# A nanobody against an Oscillospiraceae terminase

The target, a terminase from Oscillospiraceae or possibly one domain of it: MPKKTKQKILRDEIQQDLLDQLERNGTVGAYYTDMITDYMKLWDTKNRLIADIEARGVTVESVTQAGINIKRNDSVGDLLKTNAQMLKLLDSLGIRPAQTDGGGDVEM

The starting nanobody: QVQLVESGGGLVQPGGSLRLSCAASGFTFSKLIMNWYRQVPGQGLEWVTSILDNGLTFYADSVKGRFTVSRDNPKSTVSLQMNSLKPEDTGVYYCMAFEDGPSAPFHWGQGTQVTVSS

Predicted complex (target, then binder):
Amino acid sequence: MPKKTKQKILRDEIQQDLLDQLERNGTVGAYYTDMITDYMKLWDTKNRLIADIEARGVTVESVTQAGINIKRNDSVGDLLKTNAQMLKLLDSLGIRPAQTDGGGDVEM
Amino acid sequence: QVQLVESGGGLVQPGGSLRLSCAASGFTFSKLIMNWYRQVPGQGLEWVTSILDNGLTFYADSVKGRFTVSRDNPKSTVSLQMNSLKPEDTGVYYCMAFEDGPSAPFHWGQGTQVTVSS
């Protein structure tokens, strides 16, 4: 059998945790299961954006006729929007993460 | 108008630690993406680490596991804890901030010198 990556194992655990929370909350219907599917696709997008920022940085250099210019990596803004939408989906599912202050490694 | 003021630089021996601080004033700190850059002698400006407005952190490979960035939004500060310092970490460390948004300007501090030498 093909070996699951560490990230794939985590993905499956998160998805199952969300499904289990829906069952405990008594939240019924394909609408809610579809929202979990949407959440997992956003989670995939979040990780691709994180990987891009890790590879290229929060800012990037561009070479112009005037010299080297620093500009933001578009993935940063996209990551923030993706994370915000993931939190909205959790709220709509009746699932609220614990509130945290900043700092530390990449989370959620 | 944003002002960024770095502090905490100095001379330290290899293997030592320093903690840099950057104090921000002049707009809403909780909206800022905070960054540390360094200017290494004889080299260009190098990105070191960032902490996003939502608290996510990113590190250059050269400092990962040794440096920790954090923010204190009530105090409008970002800090950089630098452990296991090496001579190649020597340089002028700059705080840089921008808000999320395609046209938001970059704001730079004036820098603080870090020297790692025996």

On the target, helices supply a largely hydrophobic patch of I50, I53, V76, L79 and L80, with E54 alongside. A loop contributes G57 and V58, and strands carry T59, I70, K71 and R72. The starting binder sets CDR2 against the helices and CDR3 mainly against the strands.

All structures and outcomes here reflect a computer's prediction of the interface, not laboratory measurement. Numbering is sequential along each chain and follows no antibody scheme. Substitutions are always in the binder.

## 1. N35R and F58G

N35, in CDR1, grazes the target's V58, while F58, in CDR2, lies against the target's I50, I53, E54, V58 and L79. In this mutant, the predicted interaction is greatly weakened, and no reliable pose emerges. Glycine removes a broad hydrophobic surface and arginine adds bulk and charge, so either could be responsible.

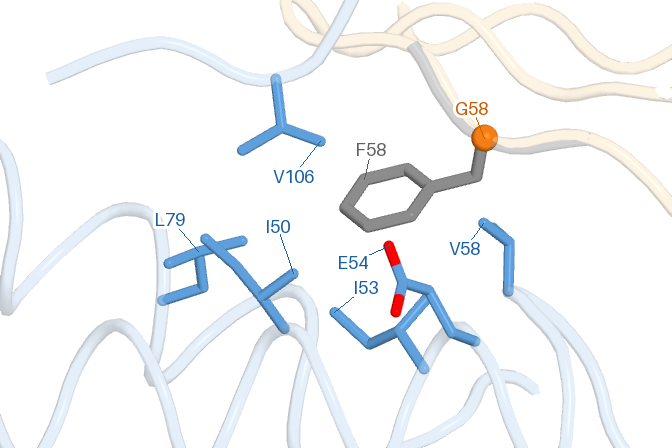
F58G laid onto the earlier pose near target I50, I53, E54, V58 and L79, with the old side chain gray, the new one orange and target residues blue. In every panel, a dashed line is a polar contact in that particular model; the discussion ignores those that don't recur across predictions.

## 2. N35S and A104G

N35 is replaced along with A104, whose backbone in CDR3 hydrogen-bonds to the target's R72. The binder bearing both substitutions is predicted to outperform the starting design, and becomes the best design so far.

S35 still grazes target V58, and G104 keeps the bond. Binder F106 gains target T59, while binder F58 loses target V58 and binder W108 loses target I70. Smaller residues may let the loops settle differently, though neither substitution can be credited alone.

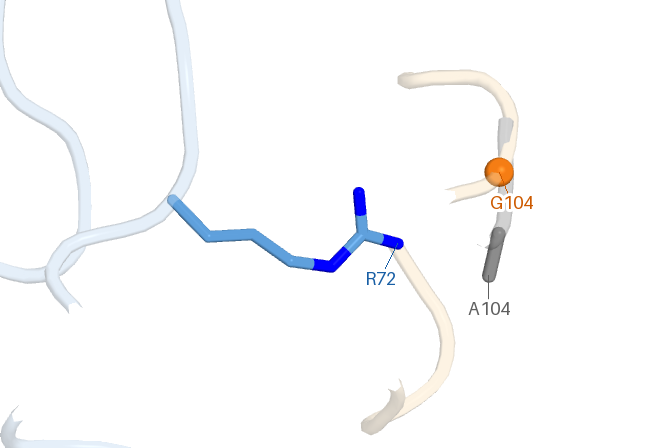
A104G beside target R72.

## 3. S50N and Y59F

In CDR2, S50 rests on the target's V58 and Y59 brushes the target's E54. If the binder takes on both substitutions, its predicted engagement is severely impaired, with no dependable pose. Asparagine may fit poorly against valine, or the tyrosine hydroxyl may matter, but the cause is unresolved.

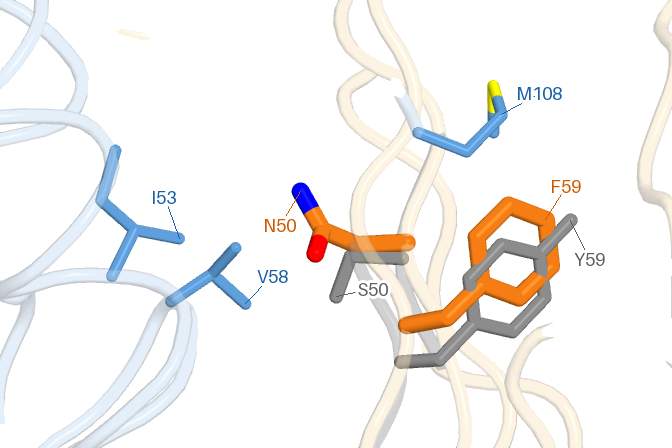
S50N and Y59F, with target I53 and V58.

## 4. S35G and D100S

S35 makes only glancing contact with the target's V58, and D100, in CDR3, lies against the target's L80. The expectation is that this pair weakens binding sharply. No pose is placed with confidence, and the modest original contacts do not explain so large a loss.

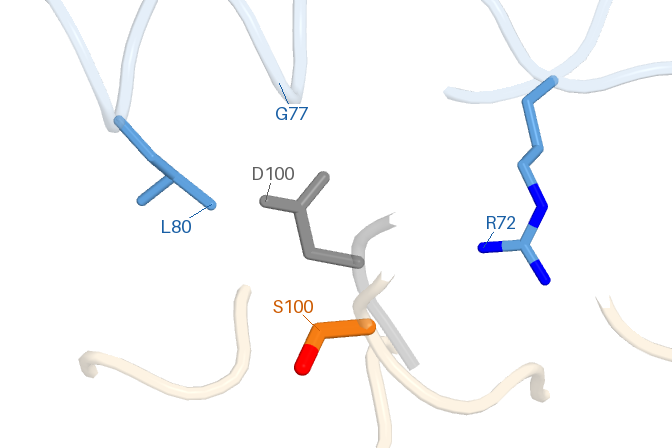
D100S near target R72, G77 and L80.

## 5. D53L and L56M

In CDR2, D53 meets the target's L80 and L56 meets the target's L79. When both substitutions are applied, modelled contact with the target strengthens, and this mutant becomes the best design so far.

L53 stays on target L80, and M56 spans target I50 and L79. Binder I33 gains target V76, while binder S50 eases off target V58. Leucine probably suits a nonpolar neighbor better than aspartate does, and flexible methionine reaches farther across the patch. Their separate contributions are unknown.

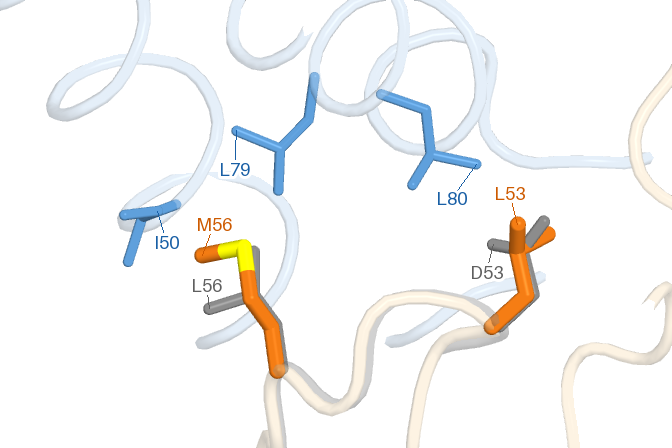
L56M and D53L against target I50, L79 and L80.

## 6. L53D and G101D

L53 rests on the target's L80, and the backbone of G101 bonds to the target's R72. The predicted call for this pair is reduced binding.

D101 keeps the backbone bond, but D53 only skims target L80, and binder I33 loses target V76. This fits a preference for leucine over aspartate at binder position 53, although D101 may share the blame.

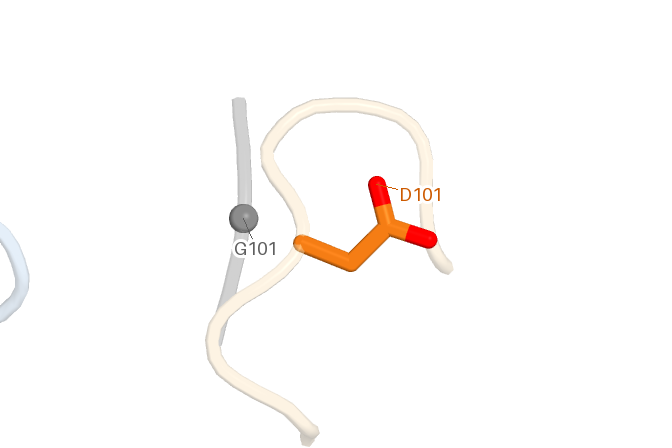
G101D, with no target residue close enough to be drawn.

## 7. L53F and F98L

L53 contacts the target's L80, while F98, in CDR3, bridges the target's V58 and R72. In this mutant, the computed interaction is much weaker.

F53 still meets target L80, but L98 retains only target R72. Binder E99 loses its backbone bond to that arginine, and binder D100 leaves target L80. The ring at position 98 may help seat CDR3, though added bulk at 53 could also disturb the fit.

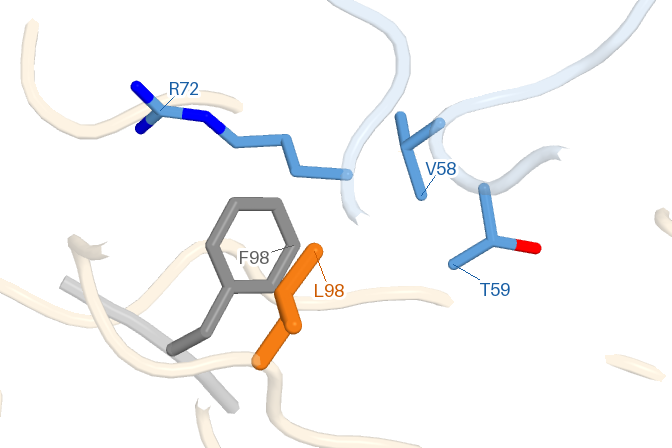
F98L beside target V58, T59 and R72.

## 8. L52F

In the best design so far, CDR2's L52 rests on the target's L80. The binder bearing L52F is predicted to outperform that design, and replaces it.

F52 reaches the target's I53, V58, V76 and L80. Binder Y59 gains a backbone bond to target E54, and binder F98 gains target V76, while binder I33 and N54 lose their packing. This single substitution earns the credit, probably because the ring fills a hydrophobic hollow that leucine only borders.

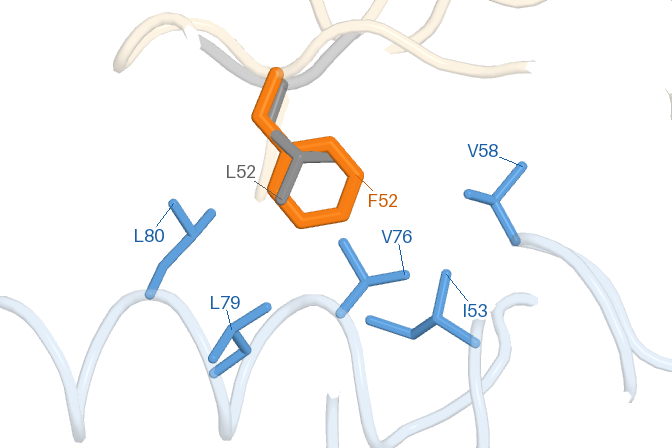
L52F among target I53, V58, V76, L79 and L80.

## 9. F58L and S103W

F58 covers the target's I50, I53, E54 and L79, and the backbone of S103, in CDR3, bonds to the target's R72. With these substitutions, engagement is predicted to be impaired.

L58 loses target L79, and W103 trades the bond for packing on target K71. Binder Y59 loses its bond to target E54, while binder D61 comes near that like-charged residue. Thinner packing, lost bonds and repulsion may all contribute.

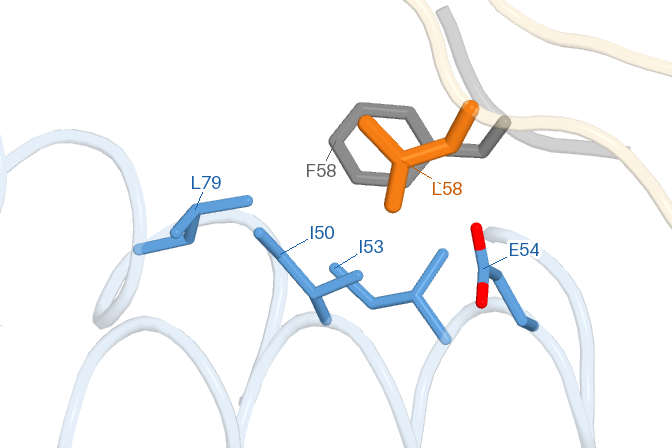
F58L against target I50, I53, E54 and L79.

## 10. F98E and F106D

F98 touches the target's V58, R72 and V76, and F106, also in CDR3, lies along the target's T59, I70, K71 and R72. This pair is expected to weaken binding greatly, and it yields no reliable pose. Acids might seem to suit the target's lysine and arginine, but charge apparently cannot replace the rings' packing.

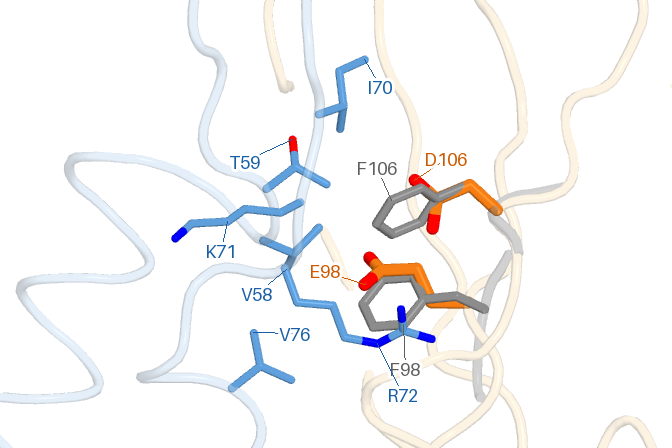
F98E and F106D laid onto the earlier pose near target V58, T59, I70, K71, R72 and V76.

## 11. G104A and F106L

G104 bonds through its backbone to the target's R72, and F106 covers the target's T59, I70, K71 and R72. When both are replaced, modelled contact weakens.

A104 keeps its bond, but L106 holds only target I70. Binder S103 and Y59 lose their backbone bonds to target R72 and E54, respectively. Leucine seems too small to span the strands, although alanine may also contribute.

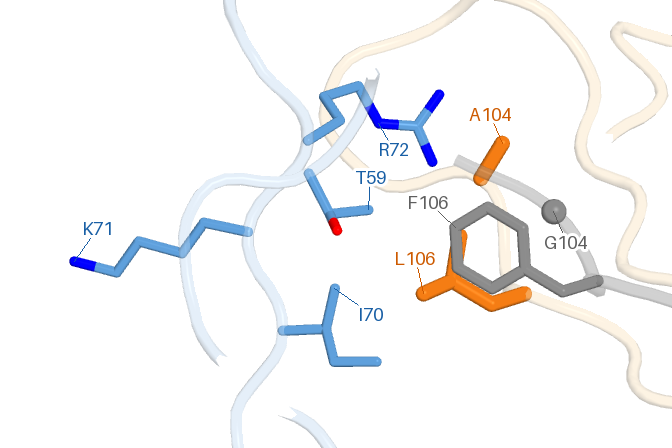
F106L and G104A near target T59, I70, K71 and R72.

## 12. F52I and F106E

F52 sits among the target's I53, V58, V76 and L80, while F106 covers the target's strands. The prediction is sharply reduced binding, without a dependable pose. Each end of the interface loses an aromatic ring, and the two effects cannot be separated.

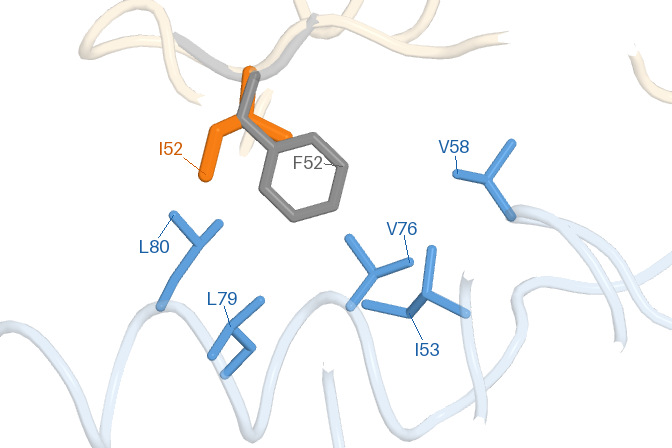
F52I laid onto the earlier pose among target I53, V58, V76, L79 and L80.

## 13. F52V

Here F52 alone is replaced, where it meets the target's I53, V58, V76 and L80. In the F52V mutant, the predicted interaction is weakened.

V52 reaches only target L80. Binder I33 regains target V76, but binder F98 loses it, and binder L53 leaves target L80. Valine is hydrophobic but evidently too short to fill the hollow.

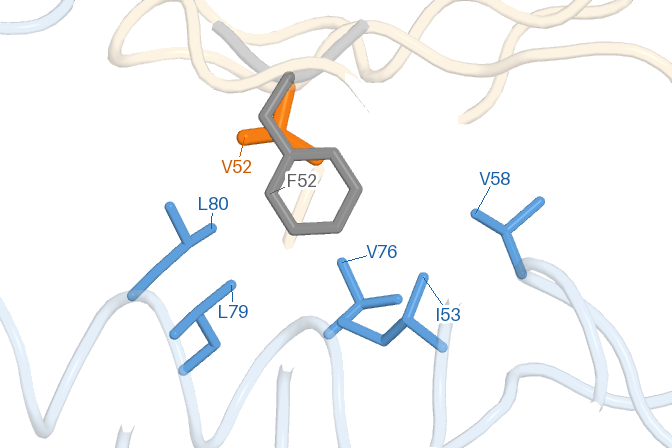
F52V among target I53, V58, V76, L79 and L80.

## 14. Y59L and G104D

Y59 and G104 make backbone hydrogen bonds to the target's E54 and R72, respectively. The binder bearing these substitutions is predicted to underperform the best design so far.

Both bonds give way to glancing contacts, and D104 forms no salt bridge with the target's arginine. Side chains can probably disrupt backbone bonds by shifting a loop's position.

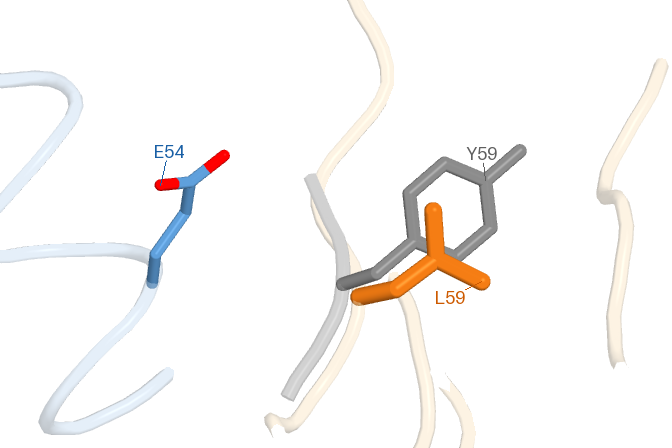
Y59L beside target E54.

## 15. N54D and F58L

N54, in CDR2, brushes the target's L80 and N83, and F58 covers the target's I50, I53, E54 and L79. If the binder takes on this pair, its computed engagement is severely impaired.

D54 only grazes target N83, and L58 again loses target L79. Binder F52, L53 and M56 lose target I53, L80 and I50, respectively. The smaller side chain at 58 may loosen CDR2, and a new charge beside the hydrophobic patch could compound this.

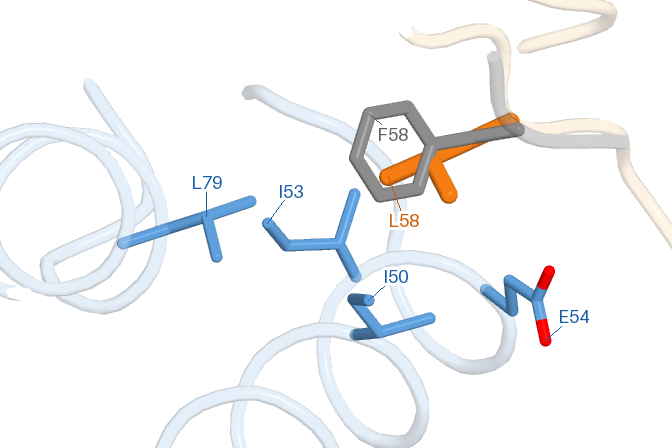
F58L with target I50, I53, E54 and L79.

## 16. S50P

S50 now only skims the target's V58. The expectation is that S50P weakens binding.

P50 packs against that valine, and binder W47 gains target R56. However, target E54 loses both its backbone bond with binder Y59 and its salt bridge with binder K64. Proline's rigid backbone may distort the base of CDR2, costing more than the added packing returns.

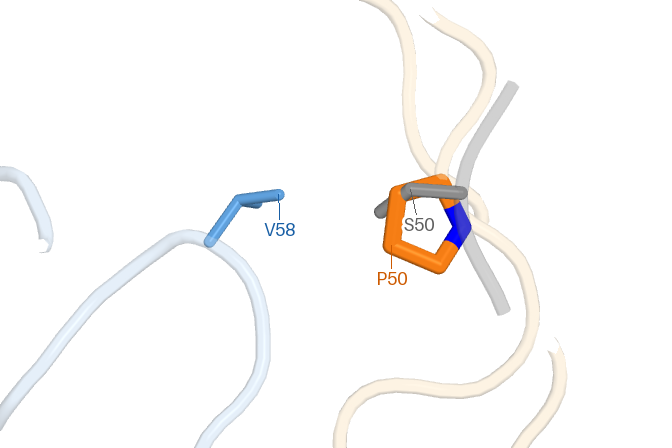
S50P beside target V58.

## 17. F52L and G104A

F52 contacts the target's I53, V58, V76 and L80, and the backbone of G104 bonds to the target's R72. When both revert to their starting residues, modelled contact weakens.

A104 keeps the bond, but L52 holds only target L80. Binder W47, Y59 and K64 all lose their contacts with target E54. This agrees with the single substitutions at position 52, though A104 may play a part.

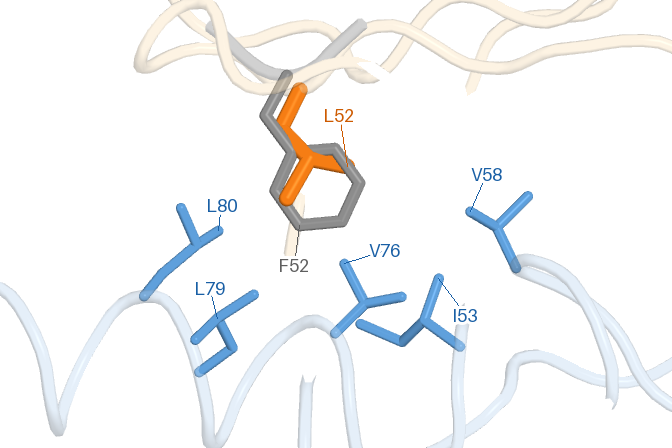
F52L among target I53, V58, V76, L79 and L80.

## What this target wants from a binder

The best design overall is mutant 8, carrying N35S, L52F, D53L, L56M and A104G. It is predicted to bind far better than the start, with moderate confidence in its interface.

Its sequence: QVQLVESGGGLVQPGGSLRLSCAASGFTFSKLIMSWYRQVPGQGLEWVTSIFLNGMTFYADSVKGRFTVSRDNPKSTVSLQMNSLKPEDTGVYYCMAFEDGPSGPFHWGQGTQVTVSS

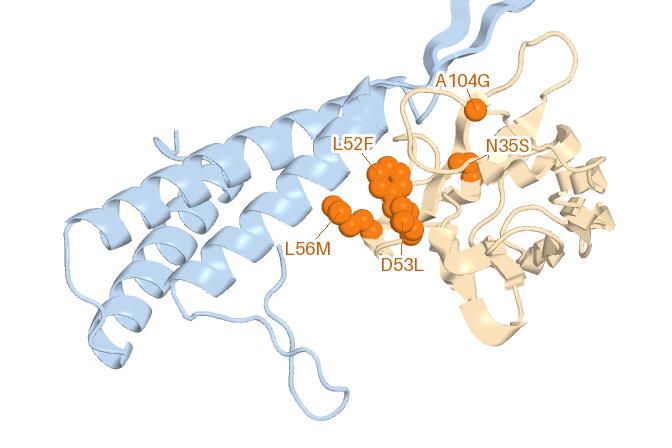
The final complex, with the target pale blue, the binder pale orange and the side chains that differ from the start as orange spheres.

The predictions favor broad hydrophobic coverage of the target's helices by CDR2. The clearest case is phenylalanine at binder position 52, which does better than leucine or valine. Binder F58 and M56 cover target I50 and L79, and binder L53 covers target L80, though these were tested only in pairs of substitutions.

In CDR3, the predictions favor keeping the rings of F98 and F106, which lie against the target's R72 and its neighbors. That arginine is also held by the backbone of binder E99, G101, S103 and G104, so loop shape appears to matter more than opposite charge. The binder's polar contacts from Y37 to target T59, and from Y59 and K64 to target E54, complete the interface.

The predictions disfavor shrinking the aromatic residues and placing proline at binder position 50. Every mutant that introduces an acidic side chain also fares worse in the models, although each carries a second substitution.